The target was a cystatin domain-containing protein from nematodes of the group Rhabditomorpha, and the sequence used may represent only one of its domains.

Target sequence: MVGGHTEQDPTKKEYTDFAWKAVKGINDQASNNGPYYYVPIKVVKATTQVVAGLSTNLEVLVGESTCKKGELQAHEISASNCQAKEGGSRALYKVNIWEKPWENFEQFNVEKIRDVAANEQI

Starting binder, a 91-residue miniprotein: MKKISKEEFEEIIIEFLLKAENRVQELLENPDLSPEELREVYKELLRNLKYEMYDIIKENPDEFDEESIKQFEVFFKWLVRRFGIKLGLDD

Co-folded model of the target and the binder:
């Protein structure tokens, strides 16, 4: 038994926090082999669905940052130390988070939707 | 002795979460509530949901052990937080 999809306010802090957790998986993808880490710029869309627990689906704009791989590890980057560079490459990602709090279970899946031009408004 | 199965526990959680989501949605769609009134109605909704949780446990004493009760309570605390945020009440 599952519920329908519910639109959520994508500006809520909890979705930004999920985006930062998800970006580790994004940076681990083979297609993201450049010298700089990607970081979240903006959560564009958020929906939730009741399942066994809660499924959260985000569309997250990510962008190339000023943080070099090899100077920091992927788990060390955060909003406090790593910023998207002006004019860097950008992409839109689908992020799914499945939570079962009674089991301390949290599972992330990430998938690239498309590239986004550096000057595209999104 | 019938300990609640993982699947049965998850069915209870799903039904409970759907019910809570529907009640919260009704609050979001009520334009006549002030923020203070919304907070009070939400507190009453949570109190009733908490009673419903413990009624389920009480009506099934052979199925719920100490661990599954704790799991249900952990879920309930998480639910209170997530829906308080959705309503803008957890500032």
């Amino acid at each position: 038994m599952v519920g329908g999809h519910t639109e959520q306010d994508p500006t809520k802090k909890e979705y930004t926090d999920f985006a930062w957790k998800a970006v580790k998986g994004i940076n681990d993808q083979a297609s993201n082999n450049g010298p700089y880490y990607y970081v979240p710029i903006k959560v564009v869309k958020a929906t939730t669905q009741v399942v066994a627990g809660l499924s959260t689906n985000l569309e997250v704009l990510v962008g190339e940052s000023t943080c070099k791989k090899g100077e920091l590890q992927a788990h060390e980057i955060s909003a406090s130390n790593c910023q998207a560079k002006e004019g860097g490459s950008r992409a839109l990602y689908k992020v799914n988070i499945w939570e079962k709090p009674w089991e301390n279970f949290e599972q992330f899946n990430v998938e690239k939707i498309r590239d986004v031009a550096a000057n595209e408004q999104i | 002795m019938k300990k609640i199965s993982k699947e049965e526990f998850e069915e209870i959680i799903i039904e409970f979460l759907l019910k809570a989501e529907n009640r919260v949605q009704e609050l979001l769609e009520n334009p006549d509530l002030s923020p203070e009134e919304l907070r009070e109605v939400y507190k009453e909704l949570l109190r009733n949901l908490k009673y419903e949780m413990y009624d389920i446990i009480k009506e099934n004493p052979d199925e719920f052990d100490e661990e599954s009760i704790k799991q249900f309570e952990v879920f309930f605390k998480w639910l209170v937080r997530r829906f308080g945020i959705k309503l803008g009440l957890d500032d």

The site on the target comprised the N-terminal segment, a helix bearing E14 and F18, the hairpin from T48 to T56, and the stretch from E99 to E103. The binder faced it with helices 1 and 3. A script chose the mutations, applying each set to the best design so far, here called the working design. All structures and binding effects below were predicted computationally, and none was measured.

## Round 1: I13L/L18M

I13L/L18M was assessed, and the predicted verdict was a loss. In helix 1, L13 lay against target W102 as isoleucine had, while M18 kept the contacts with target M1 and V50 and added G3. Binder F9, however, left W102. Both substitutions preserved hydrophobicity, so the cost may have come from altered shape. Neither was retained.

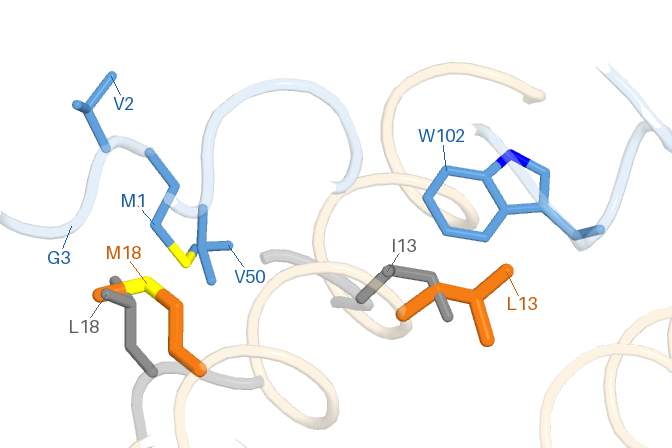
L18M and I13L near target M1, G3, V50 and W102, with old side chains in gray, new ones in orange and target residues in blue. In every panel, a dashed line is a polar contact in that particular model; the text goes by what most predictions agree on, which may be fewer bonds.

## Round 2: E10A/L18N

Given E10A/L18N, the variant was expected to bind far more weakly than the working design. It could not be placed reliably on the target. Binder E10 had formed a salt bridge with target K100, which alanine cannot make, and asparagine put a polar amide where L18 had met the nonpolar target M1 and V50. Either change could have been responsible.

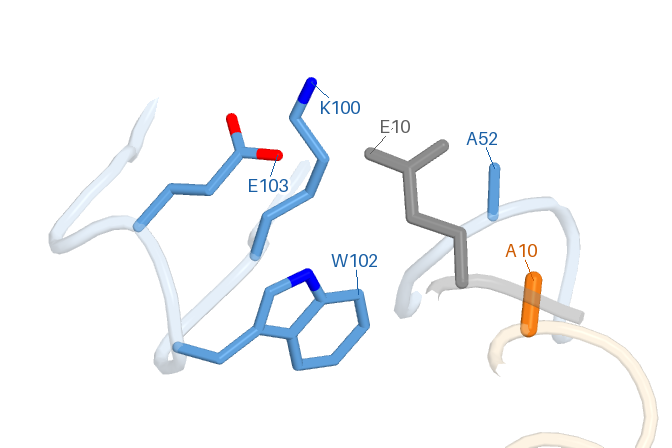
E10A with target A52, K100, W102 and E103.

## Round 3: E10L/E21L

For E10L/E21L, modelled binding fell sharply. The binder's position was again uncertain. Leucine could replace neither the charge that E10 offered target K100 nor the hydrogen bond from E21, further along helix 1, to target T6.

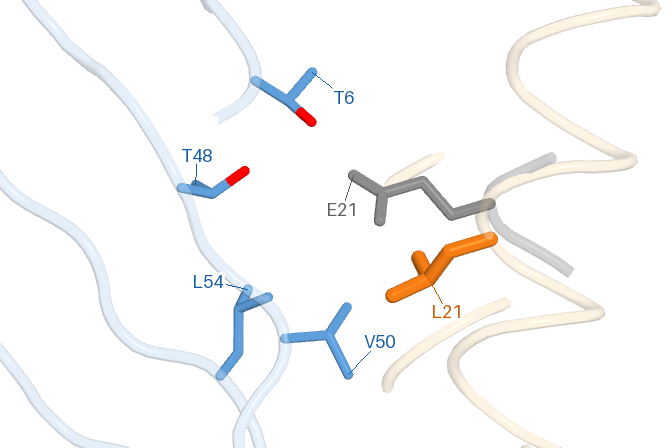
E21L, with the variant superimposed on the earlier design's pose, near target T6, T48, V50 and L54.

## Round 4: E10Q/L17F

With E10Q/L17F, the binder was predicted to hold the target much less firmly. No dependable arrangement of the complex emerged. Glutamine kept the size of glutamate without its charge, and phenylalanine added bulk where L17 had rested on target V50. Three large losses had now involved binder E10, though always alongside another mutation, and the starting design remained in place.

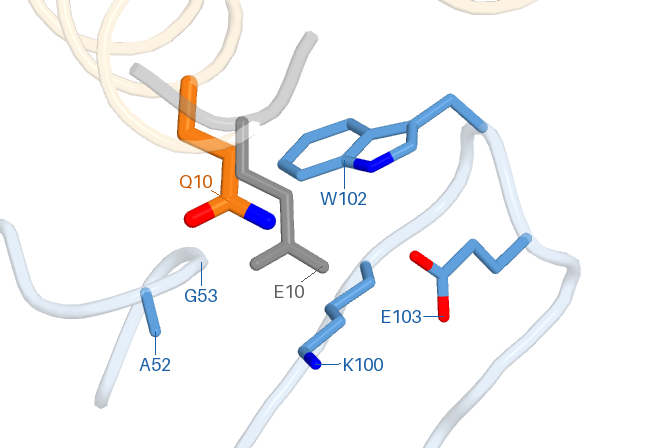
E10Q with target A52, G53, K100, W102 and E103.

## Round 5: I85Q/K86M

When I85Q/K86M was set against the working design, the predicted advantage lay with the variant. In helix 3, Q85 kept the contact that isoleucine had made with target E14, and a polar amide may suit that acidic neighbour better. K86 had grazed target T6 and Q8, whereas the uncharged M86 brushed a wider patch including Y15, T48 and L54. Nearby, binder R82 gained a hydrogen bond to target T56. The contributions could not be separated, and both mutations entered the working design.

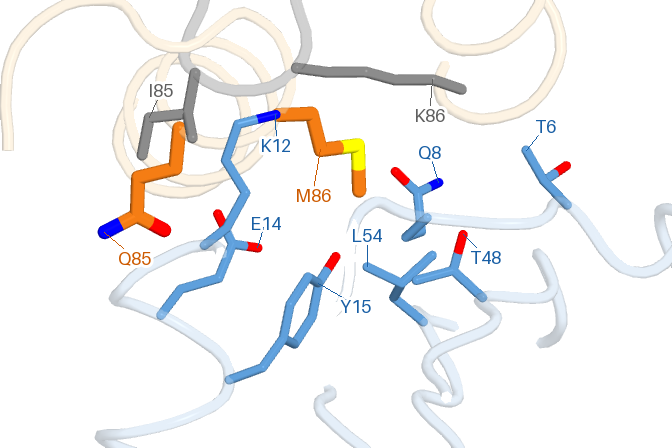
K86M and I85Q with target T6, Q8, K12, E14, Y15, T48 and L54.

## Round 6: E21Y/W78F

The modelled complex suggested that E21Y/W78F loosened binding greatly. Y21 kept the hydrogen bond to target T6, added bonds to T48, including its backbone, and laid its ring against V50 and L54. In helix 3, F78 still met target L54, E99 and P101, but lacked the indole NH through which W78 had bonded to E99. The salt bridge from binder E10 to target K100 also disappeared. These losses apparently outweighed the new tyrosine contacts, and the pair was discarded.

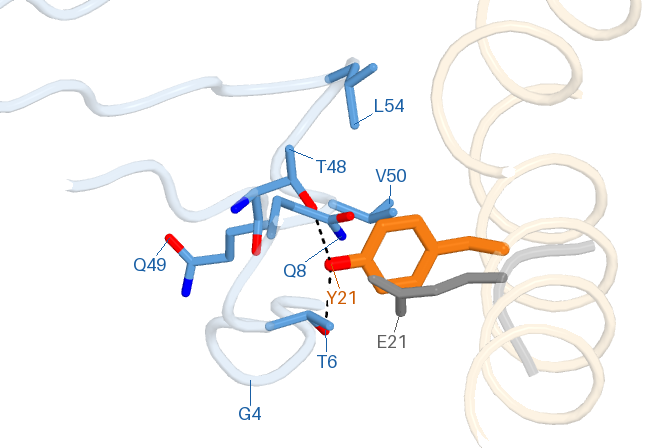
E21Y with target T6, Q8, T48, V50 and L54.

## Round 7: V74I/W78F

Evaluation of V74I/W78F returned a large predicted loss. Binder V74, in helix 3, had only skirted target P101 and W102, and the variant had no trustworthy placement from which to read new contacts. W78F, which removed the hydrogen-bond donor for target E99, was common to this round and the preceding one, making it the likelier cause.

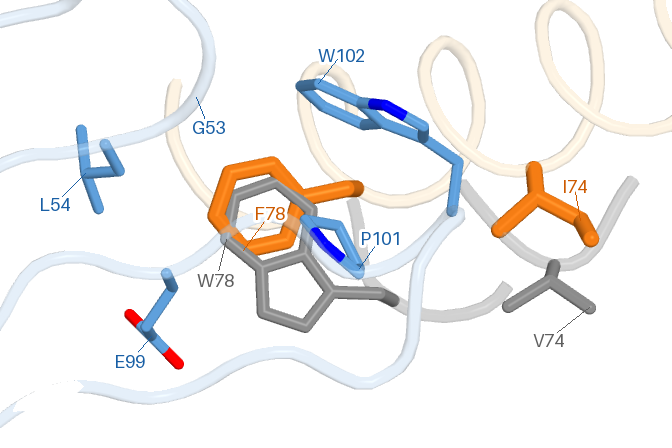
W78F and V74I with target L54, E99, P101 and W102.

## Round 8: I14T/E21Y

Given I14T/E21Y, the variant was expected to surpass the working design in binding. The smaller T14 kept contact with target M1 but gave up V51 and A52. Y21 again hydrogen-bonded to target T6 and T48 and covered V50 and L54, a mixed surface suited to an aromatic ring tipped with a hydroxyl. Binder F75 also reached target P101, and M86 settled on T48.

The tyrosine was a plausible source of the gain, although it was never tested alone. Its presence here also cast further suspicion on W78F in round 6. Both mutations were carried forward.

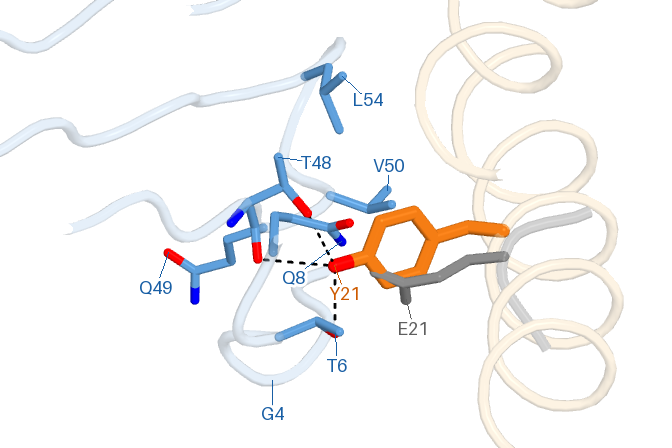
E21Y with target T6, Q8, T48, V50 and L54.

## Round 9: V74T/R82Y

For V74T/R82Y, the model indicated a steep fall in binding. Binder R82, in helix 3, had formed salt bridges with target E14 and E99, hydrogen-bonded to T56 and leaned on F18. The neutral Y82 met only L54, and binder Y21 lost part of its hold on the hairpin. T74 gained a contact with target W102, but this probably could not offset the removal of a positive charge from between two carboxylates.

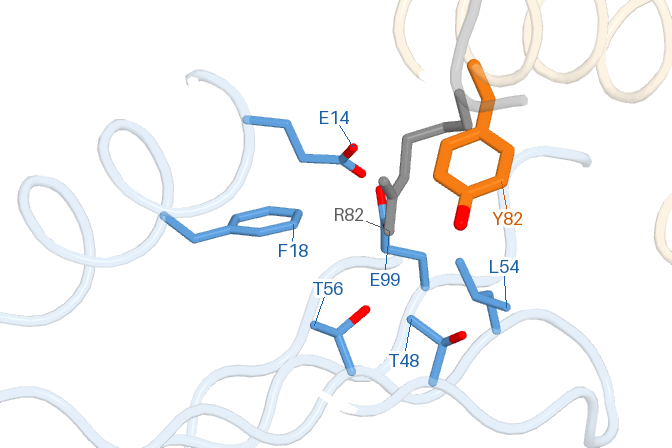
R82Y with target E14, F18, L54, T56 and E99.

## Round 10: V74I/W78F

With V74I/W78F, now applied to the updated working design, the binder was predicted to hold the target far less firmly. This time the contacts could be read. I74 remained marginal to target P101 and W102, and F78 preserved the packing of tryptophan without its hydrogen bond to target E99. Binder Y21 no longer lay against target T48 and L54, and F75 left P101, suggesting a disturbance across both helices.

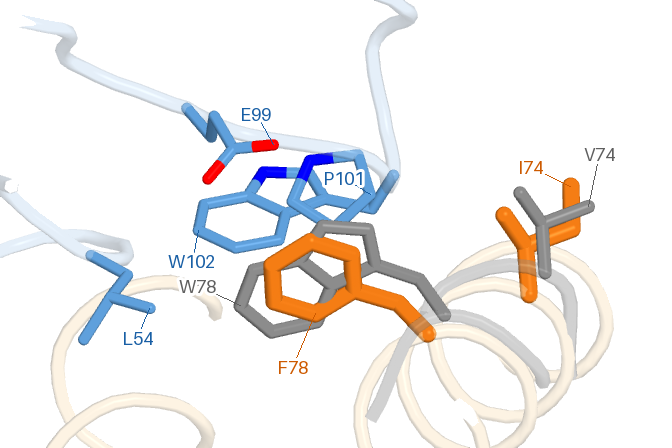
W78F and V74I with target L54, E99, P101 and W102.

## Round 11: L28R/F75L

Between L28R/F75L and the working design, predicted binding was roughly tied. Binder L28, in helix 1, had scarcely reached target Q8, while the longer R28 hydrogen-bonded to the backbone of E7. L75 met target P101 and W102 as phenylalanine had, so an aromatic ring seemed dispensable there, unless a gain and a loss had cancelled. The working design was kept.

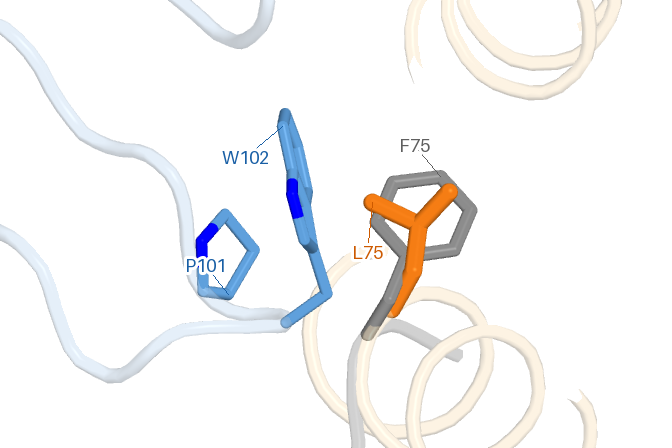
F75L with target P101 and W102.

## Round 12: L28R/W78F

In the modelled complex, L28R/W78F loosened binding substantially. R28 bonded to the target's E7 backbone and to Q8, while F78 again lacked the bond to E99. Binder R82 also lost its hydrogen bond to target T56, and F75 its contact with P101. Since L28R had been tolerated alongside F75L, the comparison pointed to the loss of tryptophan.

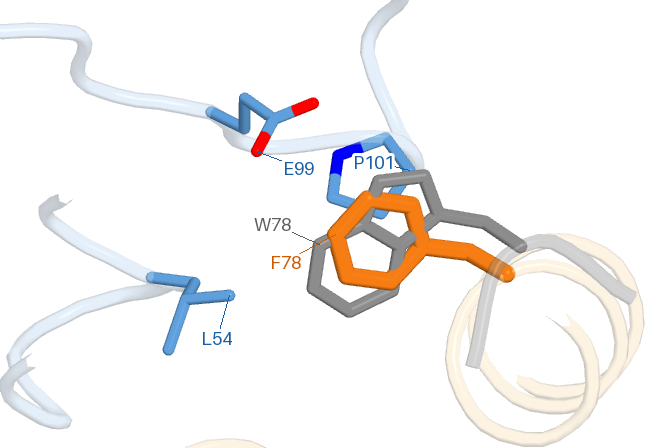
W78F with target L54, E99 and P101.

## Round 13: M1S/W78F

The computed verdict on M1S/W78F was a heavy loss. The binder's first residue made no lasting contact with the target as either methionine or serine. F78 lost both the hydrogen bond to target E99 and the packing against L54, and binder Y21 lost its bonds to target T6 and the T48 backbone. With the other mutation away from the interface, this was the most direct evidence against W78F.

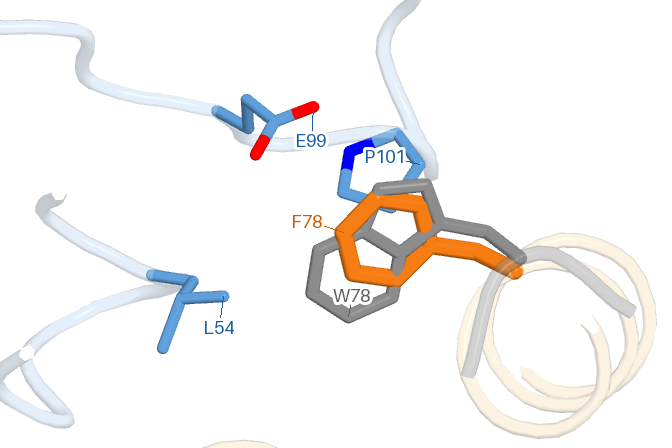
W78F with target L54, E99 and P101.

## Round 14: E10W/E15D

Given E10W/E15D, the variant was expected to fall short of the working design in binding. W10 stayed against target W102 and hydrogen-bonded to E103, relieving a pairing of like charges but forfeiting the salt bridge to K100. Also in helix 1, the shorter D15 lost the contact that glutamate had made with target M1. The complex could still be placed, so a charge at binder position 10 appeared helpful rather than essential, at least in this background.

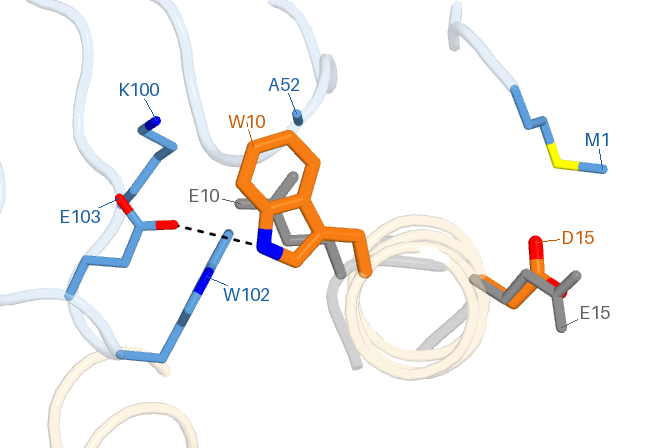
E10W and E15D with target M1, K100, W102 and E103.

## Round 15: T14H/G88Y

For T14H/G88Y, computed binding declined. H14 replaced the packing of threonine on target M1 with hydrogen bonds to the backbone of M1 and V51. In the binder's C-terminal loop, where glycine had only approached target K12, Y88 lay against D9 and K12 and bonded to D9. However, binder E10 lost its salt bridge to target K100, and L18 left M1. The bulkier side chains may have gained their contacts by displacing more useful ones.

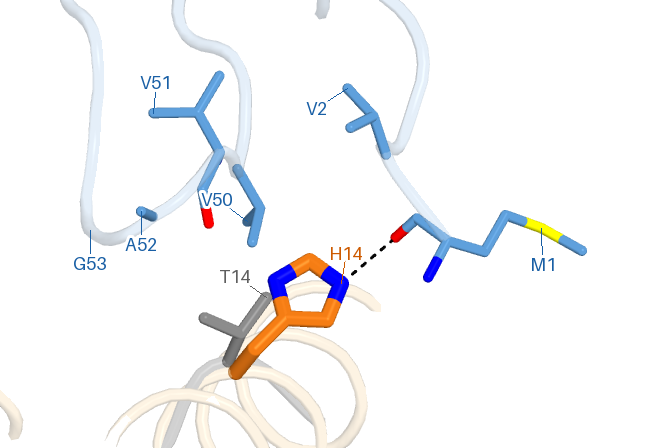
T14H with target M1, V50, V51 and A52.

## Round 16: L17M/Q85M

With L17M/Q85M, the binder was predicted to hold the target less firmly. M17 retained the contacts of leucine with target V50 and G53 and added L54, while M85, like glutamine, lay against target E14. Binder K6 even gained a salt bridge with target E103. The contacts did not explain the decline.

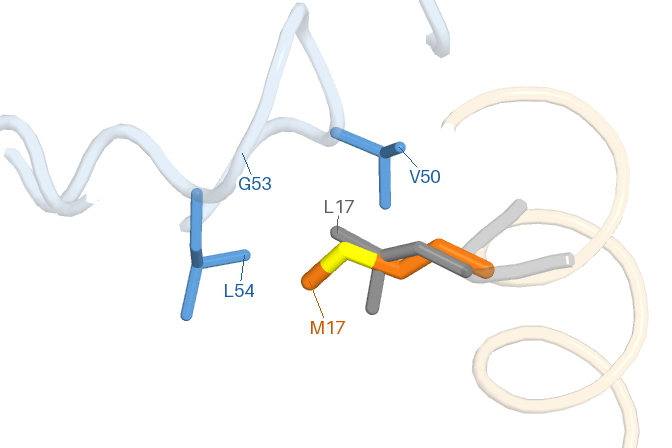
L17M with target V50, G53 and L54.

## Round 17: Q25V/W78F

In the comparison of Q25V/W78F with the working design, predicted binding strongly favored the latter. In helix 1, the short V25 all but lost the contact that glutamine had made with target T6. F78 once more packed without bonding to target E99, while binder F75 left target P101 and M86 left T48. The result matched the other W78F variants, although Q25V may have contributed.

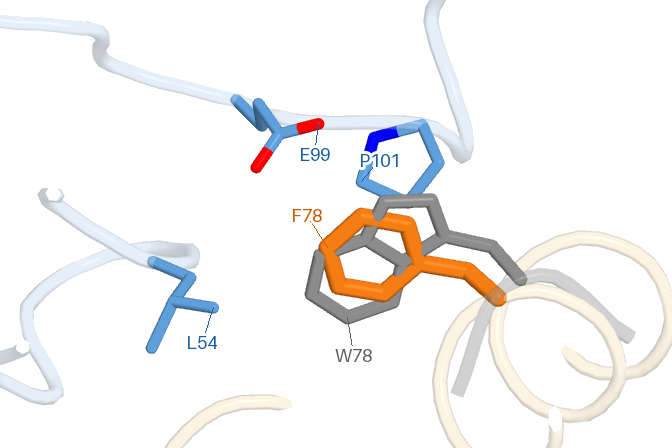
W78F with target L54, E99 and P101.

## Round 18: L17M/F75M

The modelled complex suggested that L17M/F75M loosened binding. M17 met target V50 and G53 as leucine had, and M75 kept W102 but lost P101. Both L17M variants had now fared worse, perhaps because flexible methionine pays more to become ordered than leucine does. The reduced packing at binder position 75 offered another explanation, and the pair was not adopted.

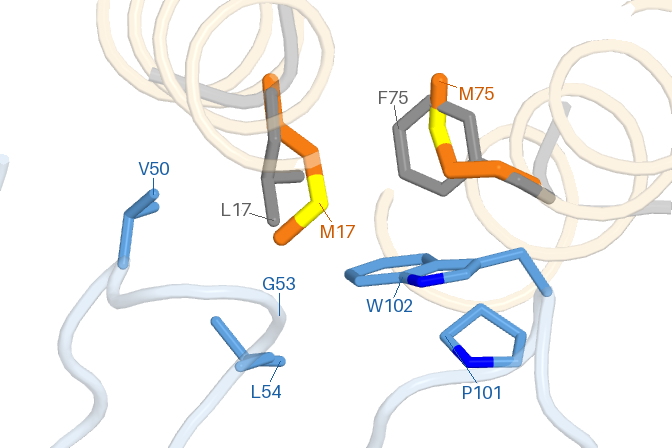
L17M and F75M with target V50, G53, L54, P101 and W102.

## The final design

The best design overall came from round 8 and carried I14T/E21Y/I85Q/K86M. It was predicted to bind far better than the starting design, with a confidently modelled interface.

Final sequence: MKKISKEEFEEIITEFLLKAYNRVQELLENPDLSPEELREVYKELLRNLKYEMYDIIKENPDEFDEESIKQFEVFFKWLVRRFGQMLGLDD

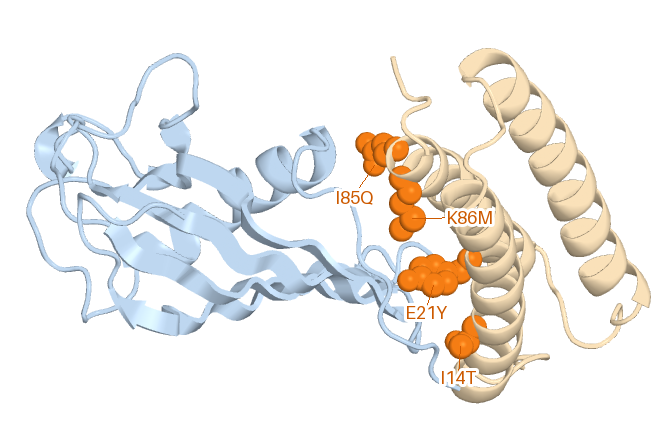
The whole final complex, with the target in pale blue, the binder in pale orange and side chains that differ from the start as orange spheres.

## What the predictions favor

In helix 3 of the binder, the predictions favored tryptophan at 78, to cover target L54 and P101 while donating a hydrogen bond to E99, and arginine at 82, to bridge target E14 and E99. Position 75 appeared to need a hydrophobic side chain spanning target P101 and W102, either phenylalanine or leucine. Glutamine at 85 and methionine at 86 were favored as a pair.

In helix 1, the preferred residues were glutamate at 10, opposite target K100, and leucines at 17 and 18, against target V50. Tyrosine at 21, accompanied by threonine at 14, served both the polar target T6 and T48 and the nonpolar V50 and L54. Binder F9 and I13 completed the packing around target W102.

The clearest change to avoid was W78F, which accompanied a large predicted loss every time. The predictions also argued against removing the charges at binder positions 10 and 82 or replacing L17, although these inferences rested on paired mutations. Additional contacts were not in themselves enough for a predicted gain, particularly when existing hydrogen bonds or salt bridges were lost.